Nanobody variants against a bacterial DUF2188 domain-containing protein

Target, a bacterial DUF2188 domain-containing protein: MKPEDYSVRKMELAGWPVSLETYRLGDVYHCTISSVDPGARFARADGATQEEAERRALEKATRYLAQTRRFAAP

Starting nanobody: QWQLVESGGGLVQAGGSLRLSCTASGFSISLDGMGWYRQTAGNEREWVAFITFTGNTFYADSVKGRFTISRDNAKNTVYLQMNSLKPEDTAVYYCATGMSVDGSGASWGQGTPVTVSS

Co-folded model of the target and the binder:
């Protein structure tokens, strides 16, 4: 099945530079949030719309980062 | 000026193998998905394979199990390993950036011809 509506954008989440990768497989949108450097994946989610998949993935990534011991903060 | 350059095509017997390369210059592929497409004369380009920037892979049913897409971000290059080639795989092969398939105009290379003889 071909991924459609492929998109990557950057943002900052809880002081981390992250990338959001989204695409659609059939009627389901998938979103993966990862660190730009060194490229670690923080969360993955899906949804019926791009916005829903992104919102759910961002929520998971925020919880993950809140539980992770921070080594340095800006 | 950015561009994509495909290479590795040629003439091969049915059942043989080829590895195609697509190298980007002027931009980085490290935060983008990449796809392979192919085209025969008089037809539209057909999607073959796609790899996300996080490494997830997708294949057209006609090539599944025979072709493998991979990437080497340090070399700014994406590959297509083509095994068990069939005459119907004969085409000009193109790579493209993933972000351009969302309606923002495609970024295509010049293509590399592959001929599979029976």
């Amino acid at each position: 099945m071909k991924p459609e509506d492929y998109s990557v954008r950057k943002m900052e989440l809880a002081g981390w530079p992250v990338s959001l990768e989204t695409y659609r497989l059939g009627d389901v949108y998938h979103c993966t949030i990862s660190s730009v450097d060194p490229g670690a994946r923080f969360a993955r989610a899906d949804g019926a719309t791009q916005e829903e998949a992104e919102r759910r993935a961002l929520e998971k990534a925020t919880r993950y980062l809140a539980q992770t011991r921070r080594f340095a903060a800006p | 000026q950015w561009q994509l350059v495909e290479s590795g095509g040629g003439l091969v017997q049915a059942g043989g193998s080829l590895r195609l390369s697509c190298t980007a210059s002027g931009f980085s592929i490290s935060l983008d998905g990449m796809g392979w497409y192919r085209q025969t004369a008089g037809n539209e380009r057909e999607w073959v394979a796609f790899i996300t920037f996080t490494g997830n892979t997708f294949y057209a049913d006609s090539v599944k199990g025979r072709f493998t897409i991979s990437r080497d971000n340090a070399k700014n290059t994406v590959y297509l390993q083509m095994n068990s080639l069939k005459p119907e795989d004969t085409a000009v092969y193109y790579c493209a950036t993933g972000m351009s398939v969302d309606g923002s105009g495609a970024s295509w290379g010049q293509g590399t011809p592959v001929t599979v003889s029976s």

Every structure and binding outcome here comes from computation, not experiment.

Mutant 1. Gly33Thr with Thr52Arg is predicted to reduce affinity sharply relative to the starting nanobody, which serves as the initial template. In the template, binder Gly33 in CDR1 makes a backbone hydrogen bond to target Tyr6, and binder Thr52 in CDR2 rests against target Tyr6 and Glu21. The mutant cannot be placed reliably, so crowding by either larger side chain is only an inference.

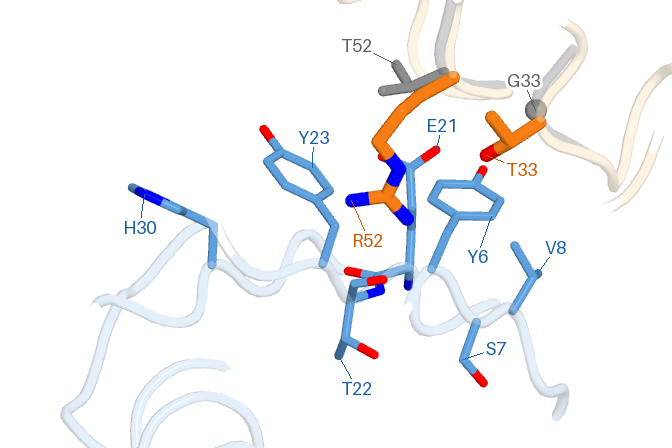
Gly33Thr and Thr52Arg overlaid on the template pose near target Tyr6, Glu21 and Tyr23, with old side chains gray, new ones orange and target residues blue. The close-ups each come from a single predicted structure, whose polar contacts are dashed; the text counts only contacts that most of the models share.

Mutant 2. With Leu31Ile and Gly33Ala in place, the target is predicted to be engaged worse than by the template. Binder Leu31 in CDR1 originally leans on target Lys10, and the new contacts are uncertain. Even a methyl group at binder position 33 may disturb the approach to target Tyr6, though the isoleucine could also contribute.

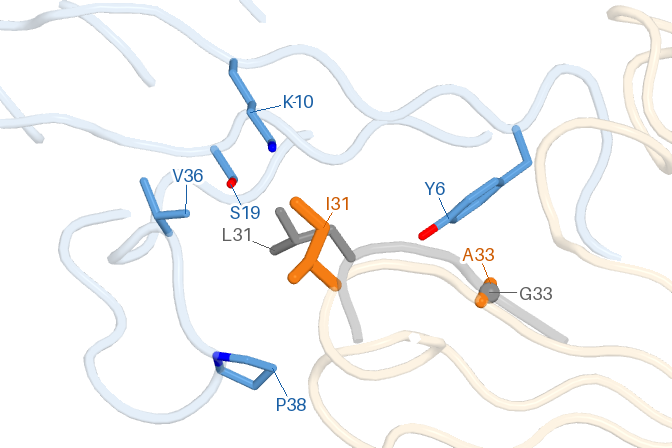
Leu31Ile and Gly33Ala with target Tyr6, Lys10 and Ser19.

Mutant 3. In terms of predicted binding, Gly33Tyr with Gly98Val makes the binder far inferior to the template. Both glycines lie near target Tyr6, with binder Gly98 in CDR3 just grazing it. No dependable complex emerges, plausibly because there is too little room for the added bulk.

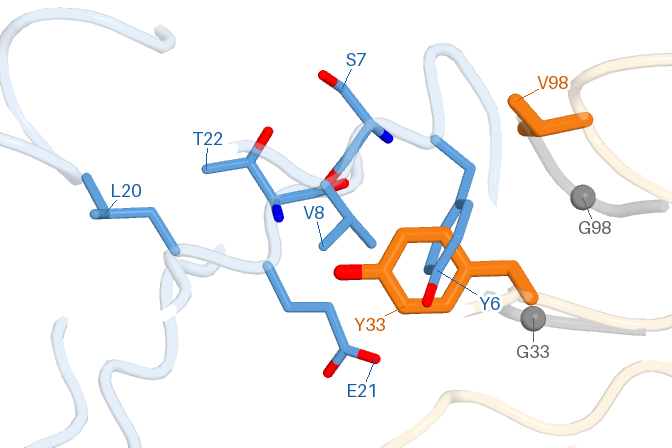
Gly33Tyr and Gly98Val overlaid on the template pose near target Tyr6, Ser7 and Val8.

Mutant 4. Asp32Tyr with Thr52Asn is computed to be a strongly affinity-reducing change. Binder Asp32 in CDR1 only brushes target Tyr6, whereas binder Thr52 sits against it. Either a bulky ring or the exchange of a branched threonine for an amide might spoil the fit, but the mutant's placement is too uncertain to say.

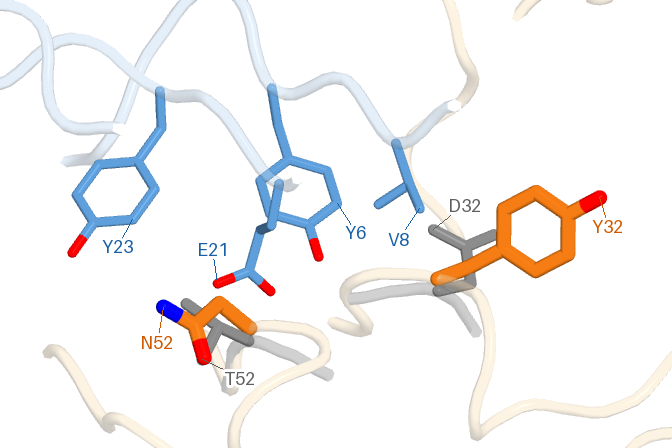
Asp32Tyr and Thr52Asn overlaid on the template pose near target Tyr6 and Glu21.

Mutant 5. With Gly33Tyr and Phe58Glu in place, modelled engagement of the target is far worse than the template's. Binder Phe58 in CDR2 covers target Pro3, Tyr23 and Leu25, a largely nonpolar patch ill suited to a carboxylate. The mutant has no reliable pose, and since it also replaces binder Gly33, the glutamate's own cost is unknown.

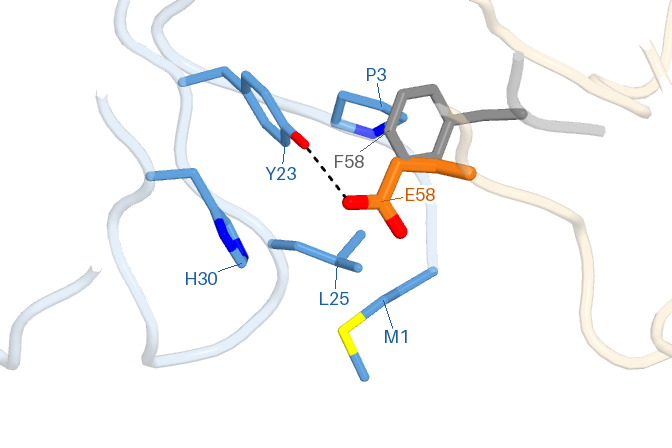
Phe58Glu with target Pro3, Tyr23 and Leu25.

Mutant 6. In terms of predicted binding, Phe53Met makes the binder superior to the template. This CDR2 residue keeps its backbone hydrogen bonds to target Tyr6 and Glu21 and its packing against target Val8, Ser19 and Glu21, while binder Thr52 loses its packing against that glutamate. The contacts do not explain the gain, though flexible methionine may settle on these strands more easily than a rigid ring. This mutant becomes the template.

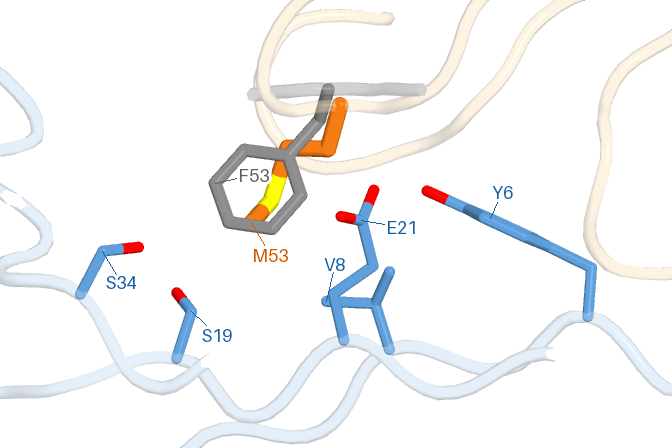
Phe53Met with target Tyr6, Val8, Ser19 and Glu21.

Mutant 7. Asn56Ile with Met99Tyr is predicted to be an affinity-reducing change. In the current template, binder Met99 in CDR3 spans target Tyr6, Ser7 and Val8, but tyrosine keeps only the first of these. Binder Ile56 in CDR2 merely skims target Tyr23 and Arg44. The lost strand contacts may outweigh new packing by binder Thr52 on target Glu21 and binder Thr54 on target Arg41.

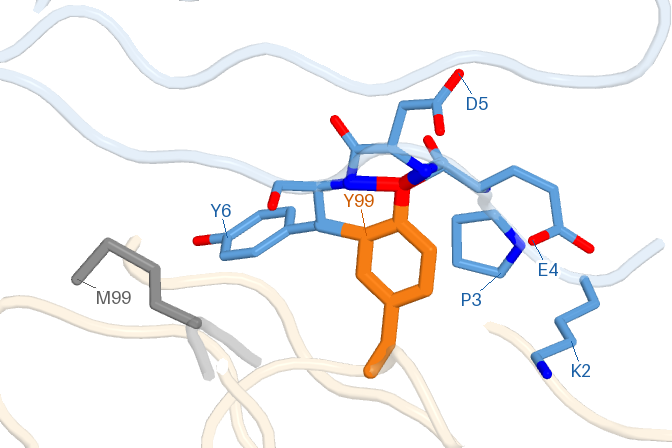
Met99Tyr near target Glu4, Asp5 and Tyr6, with the template overlaid on the mutant's pose.

Mutant 8. With Phe50Tyr in place, the target is expected to be engaged far worse than by the template. Binder Phe50 in CDR2 lies against target Pro3 and Tyr6, and one added hydroxyl leaves the complex without a trustworthy model. The ring's tip probably has neither spare room nor a polar partner.

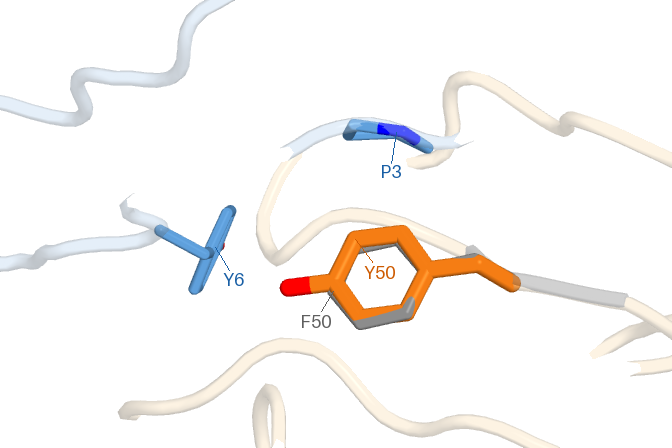
Phe50Tyr overlaid on the template pose beside target Pro3 and Tyr6.

Mutant 9. In terms of computed binding, Phe50Val with Asn56Ile makes the binder far inferior to the template. The new contacts cannot be assigned, but valine is probably too short to replace the ring against target Pro3 and Tyr6. Asn56Ile still allows a defined complex in mutant 7, which casts more suspicion on the valine without isolating it.

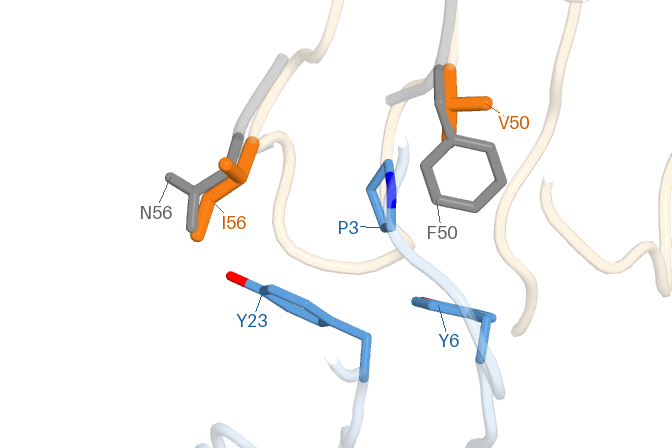
Phe50Val and Asn56Ile overlaid on the template pose near target Pro3, Tyr6 and Tyr23.

Mutant 10. Thr52Lys is predicted to be a strongly affinity-reducing change. In this template, binder Thr52 nestles against target Tyr6 and Tyr23, and the mutant has no dependable placement. A long, charged side chain seems not to fit beside these rings, even with target Glu21 nearby as a possible partner.

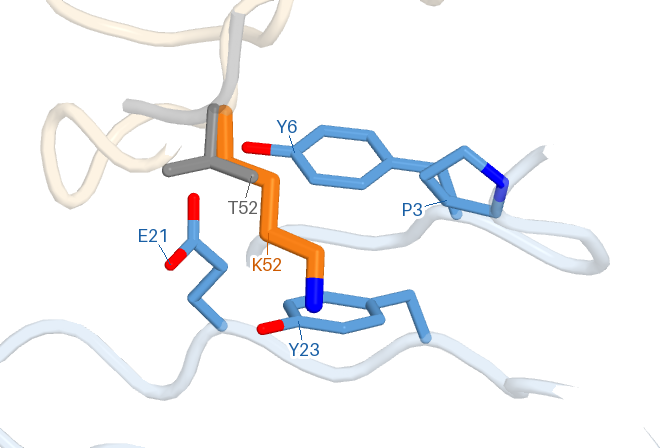
Thr52Lys overlaid on the template pose near target Tyr6, Glu21 and Tyr23.

Mutant 11. With Leu31Ser and Asn56Asp in place, the target is predicted to be engaged better than by the template. Where binder Asn56 only grazes target Tyr23, aspartate forms salt bridges with target Arg41 and Arg44, and binder Thr54 gains hydrogen bonds to target Arg41. Binder Ser31 gives up leucine's packing on target Lys10, and binder Met99 loses target Ser7. Charge pairing is the likeliest source of the gain, although neither mutation is tested alone. Both pass into the template.

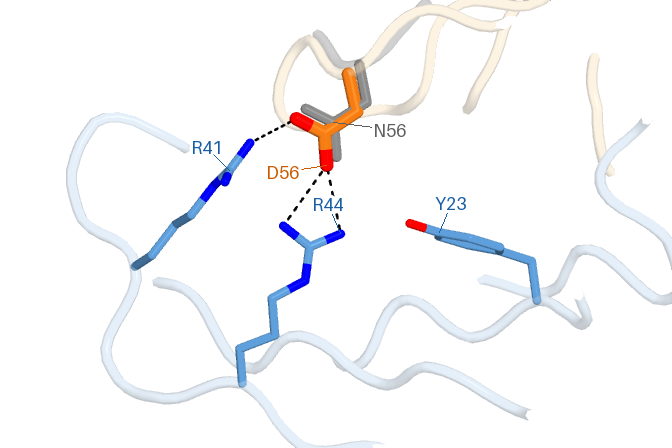
Asn56Asp with target Tyr23, Arg41 and Arg44.

Mutant 12. In terms of modelled binding, Thr52Arg with Tyr59Ile makes the binder far inferior to the template. Binder Tyr59 in CDR2 has only a glancing contact with target Met1, while binder Thr52 presses on target Tyr6 and Glu21. Crowding by arginine is the more plausible cause, but there is no reliable structure to show it.

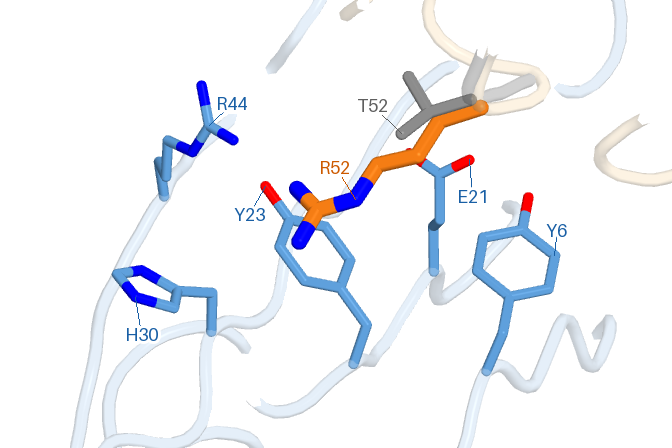
Thr52Arg overlaid on the template pose near target Tyr6, Glu21 and Arg44.

Mutant 13. Ser30Leu with Gly98Leu is computed to reduce affinity. Binder Leu30 in CDR1 reaches target Pro38, where serine has no steady contact, and binder Leu98 packs against target Tyr6. Binder Phe50 gains target Lys2, and binder Thr54 adds contacts with target Glu21. However, binder Phe50 loses target Tyr6, and the binder's framework Trp47 loses target Pro3, suggesting that the new contacts displace more valuable aromatic packing.

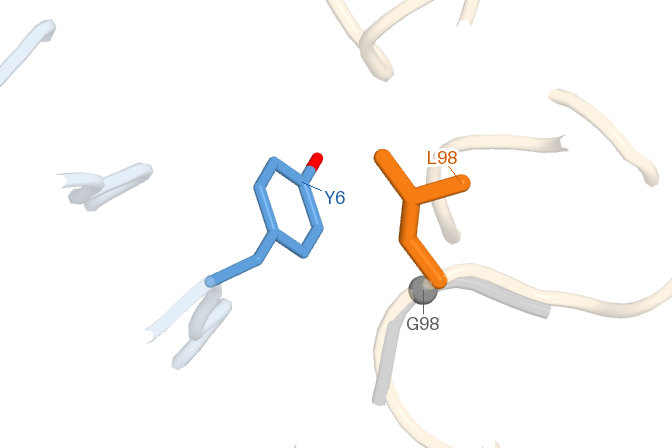
Gly98Leu beside target Tyr6.

Mutant 14. With Ser31Asp and Met99Ser in place, the target is predicted to be engaged about as well as by the template. Binder Asp31 turns a faint contact with target Lys10 into packing and a salt bridge. Binder Ser99 surrenders methionine's packing on target Tyr6 and Val8. The two effects may cancel, and the template stays unchanged.

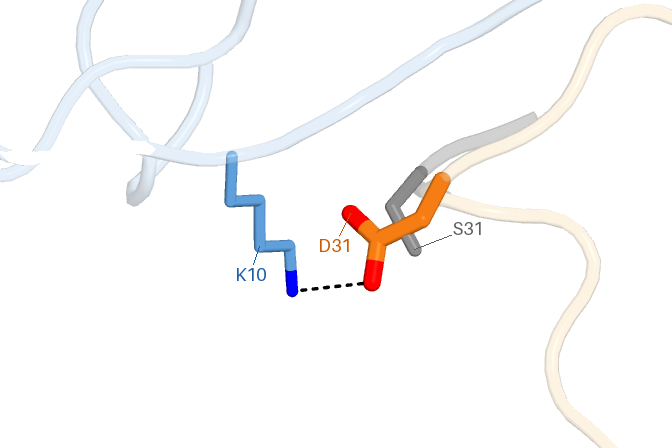
Ser31Asp beside target Lys10.

Mutant 15. In terms of predicted binding, Thr52Arg with Gly98Leu makes the binder far inferior to the template. Both mutations add bulk near target Tyr6, and no credible pose results. Since binder Leu98 permits a defined complex in mutant 13, the arginine is probably the larger burden.

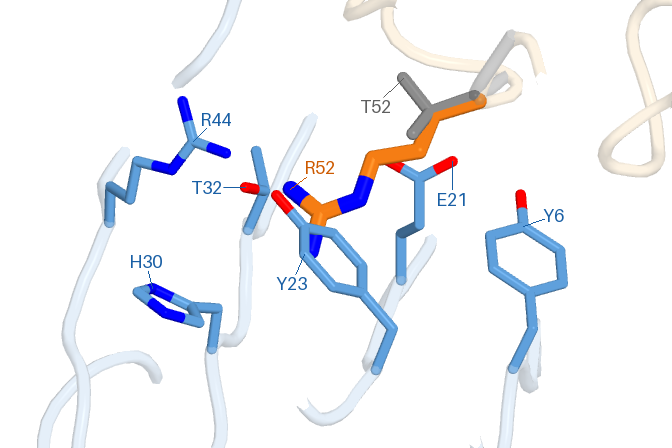
Thr52Arg overlaid on the template pose near target Tyr6, Glu21 and Tyr23.

Mutant 16. Asp32Asn with Thr54Leu is predicted to be an affinity-enhancing change. Binder Leu54 lacks threonine's side-chain hydrogen bonds but makes backbone ones to target Glu21 and Arg41, and packs against both as well as target Thr32, Ser34 and Pro38. Binder Asn32, like the aspartate, hardly meets target Tyr6. Binder Ser31 gains a hydrogen bond to target Lys10 and binder Met99 regains target Ser7, although binder Asp56 now lies near the like charge of target Glu21. Leucine's wider footprint may explain the gain, but the asparagine could share in it. Both join the template.

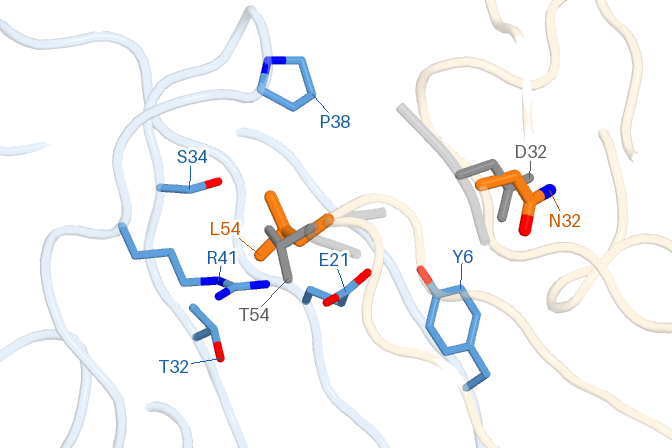
Asp32Asn and Thr54Leu with target Tyr6, Glu21, Thr32, Ser34, Pro38 and Arg41.

Mutant 17. With Asn32Tyr and Asp56Asn in place, modelled engagement is far worse than the template's. Neutral binder Asn56 loses the salt bridges to target Arg41 and Arg44, and binder Thr52 and Leu54 lose their contacts with target Glu21. This supports a role for the negative charge, though binder Tyr32, still only brushing target Tyr6, may also carry a cost.

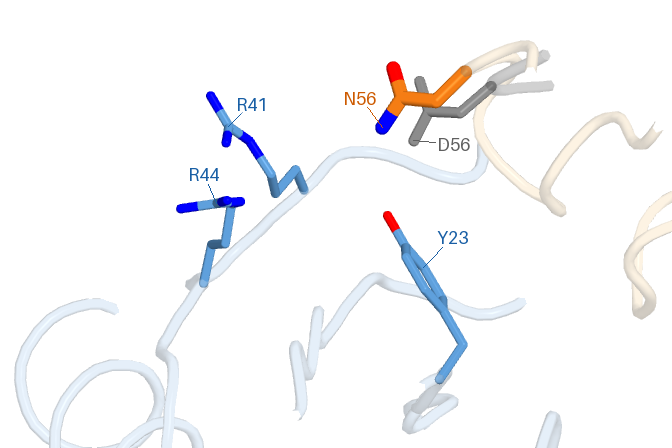
Asp56Asn with target Tyr23, Arg41 and Arg44.

Mutant 18. In terms of predicted binding, Thr52Arg alone makes the binder far inferior to the template. Binder Thr52 fits against target Tyr6, Glu21 and Tyr23, and the mutant cannot be positioned with confidence. Arginine thus suffices for the loss here, presumably because the site is too tight for it.

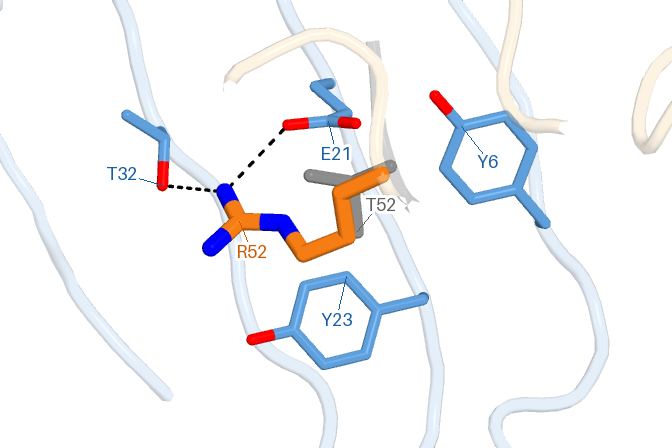
Thr52Arg with target Tyr6, Glu21, Tyr23 and Thr32.

The best-ranked design is mutant 16, which carries Leu31Ser, Asp32Asn, Phe53Met, Thr54Leu and Asn56Asp. It is predicted to bind far better than the starting nanobody, through a confidently modelled interface.

Its sequence: QWQLVESGGGLVQAGGSLRLSCTASGFSISSNGMGWYRQTAGNEREWVAFITMLGDTFYADSVKGRFTISRDNAKNTVYLQMNSLKPEDTAVYYCATGMSVDGSGASWGQGTPVTVSS

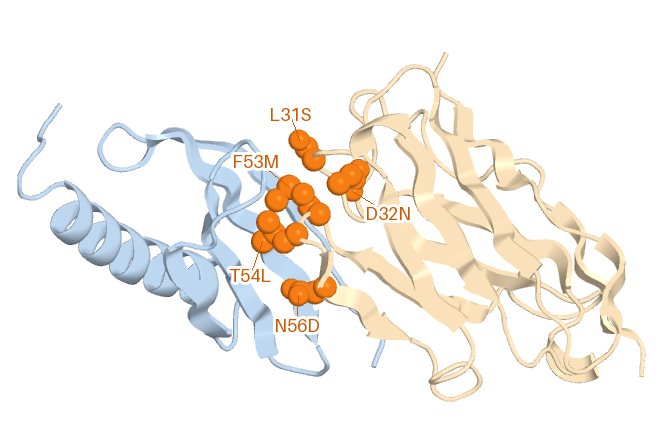
The whole final complex, with the target pale blue, the binder pale orange and side chains that differ from the start as orange spheres.

The predictions favor an interface centered on the binder's CDR2, with phenylalanine at 50 and a compact threonine at 52 against target Tyr6. They prefer methionine to phenylalanine at binder position 53. On the evidence of paired mutations, they also favor leucine at binder position 54, spread over the target's strands and adjoining loop, and aspartate at 56, facing target Arg41 and Arg44.

Around this core, the favored binder keeps Gly33 for its backbone bond to target Tyr6, and Met99 along target residues 6 to 8. Binder Tyr37, Trp47 and Phe58 provide aromatic cover for the target's N-terminal loop, and a small polar residue at binder position 31 appears to suit target Lys10.

The predictions disfavor lysine or arginine at binder position 52 and tyrosine at 50. They also rank lower every pairing that replaces binder Gly33, enlarges Gly98, shortens Phe50, or places tyrosine at 32 or asparagine at 52. Above all, they argue against adding bulk around target Tyr6.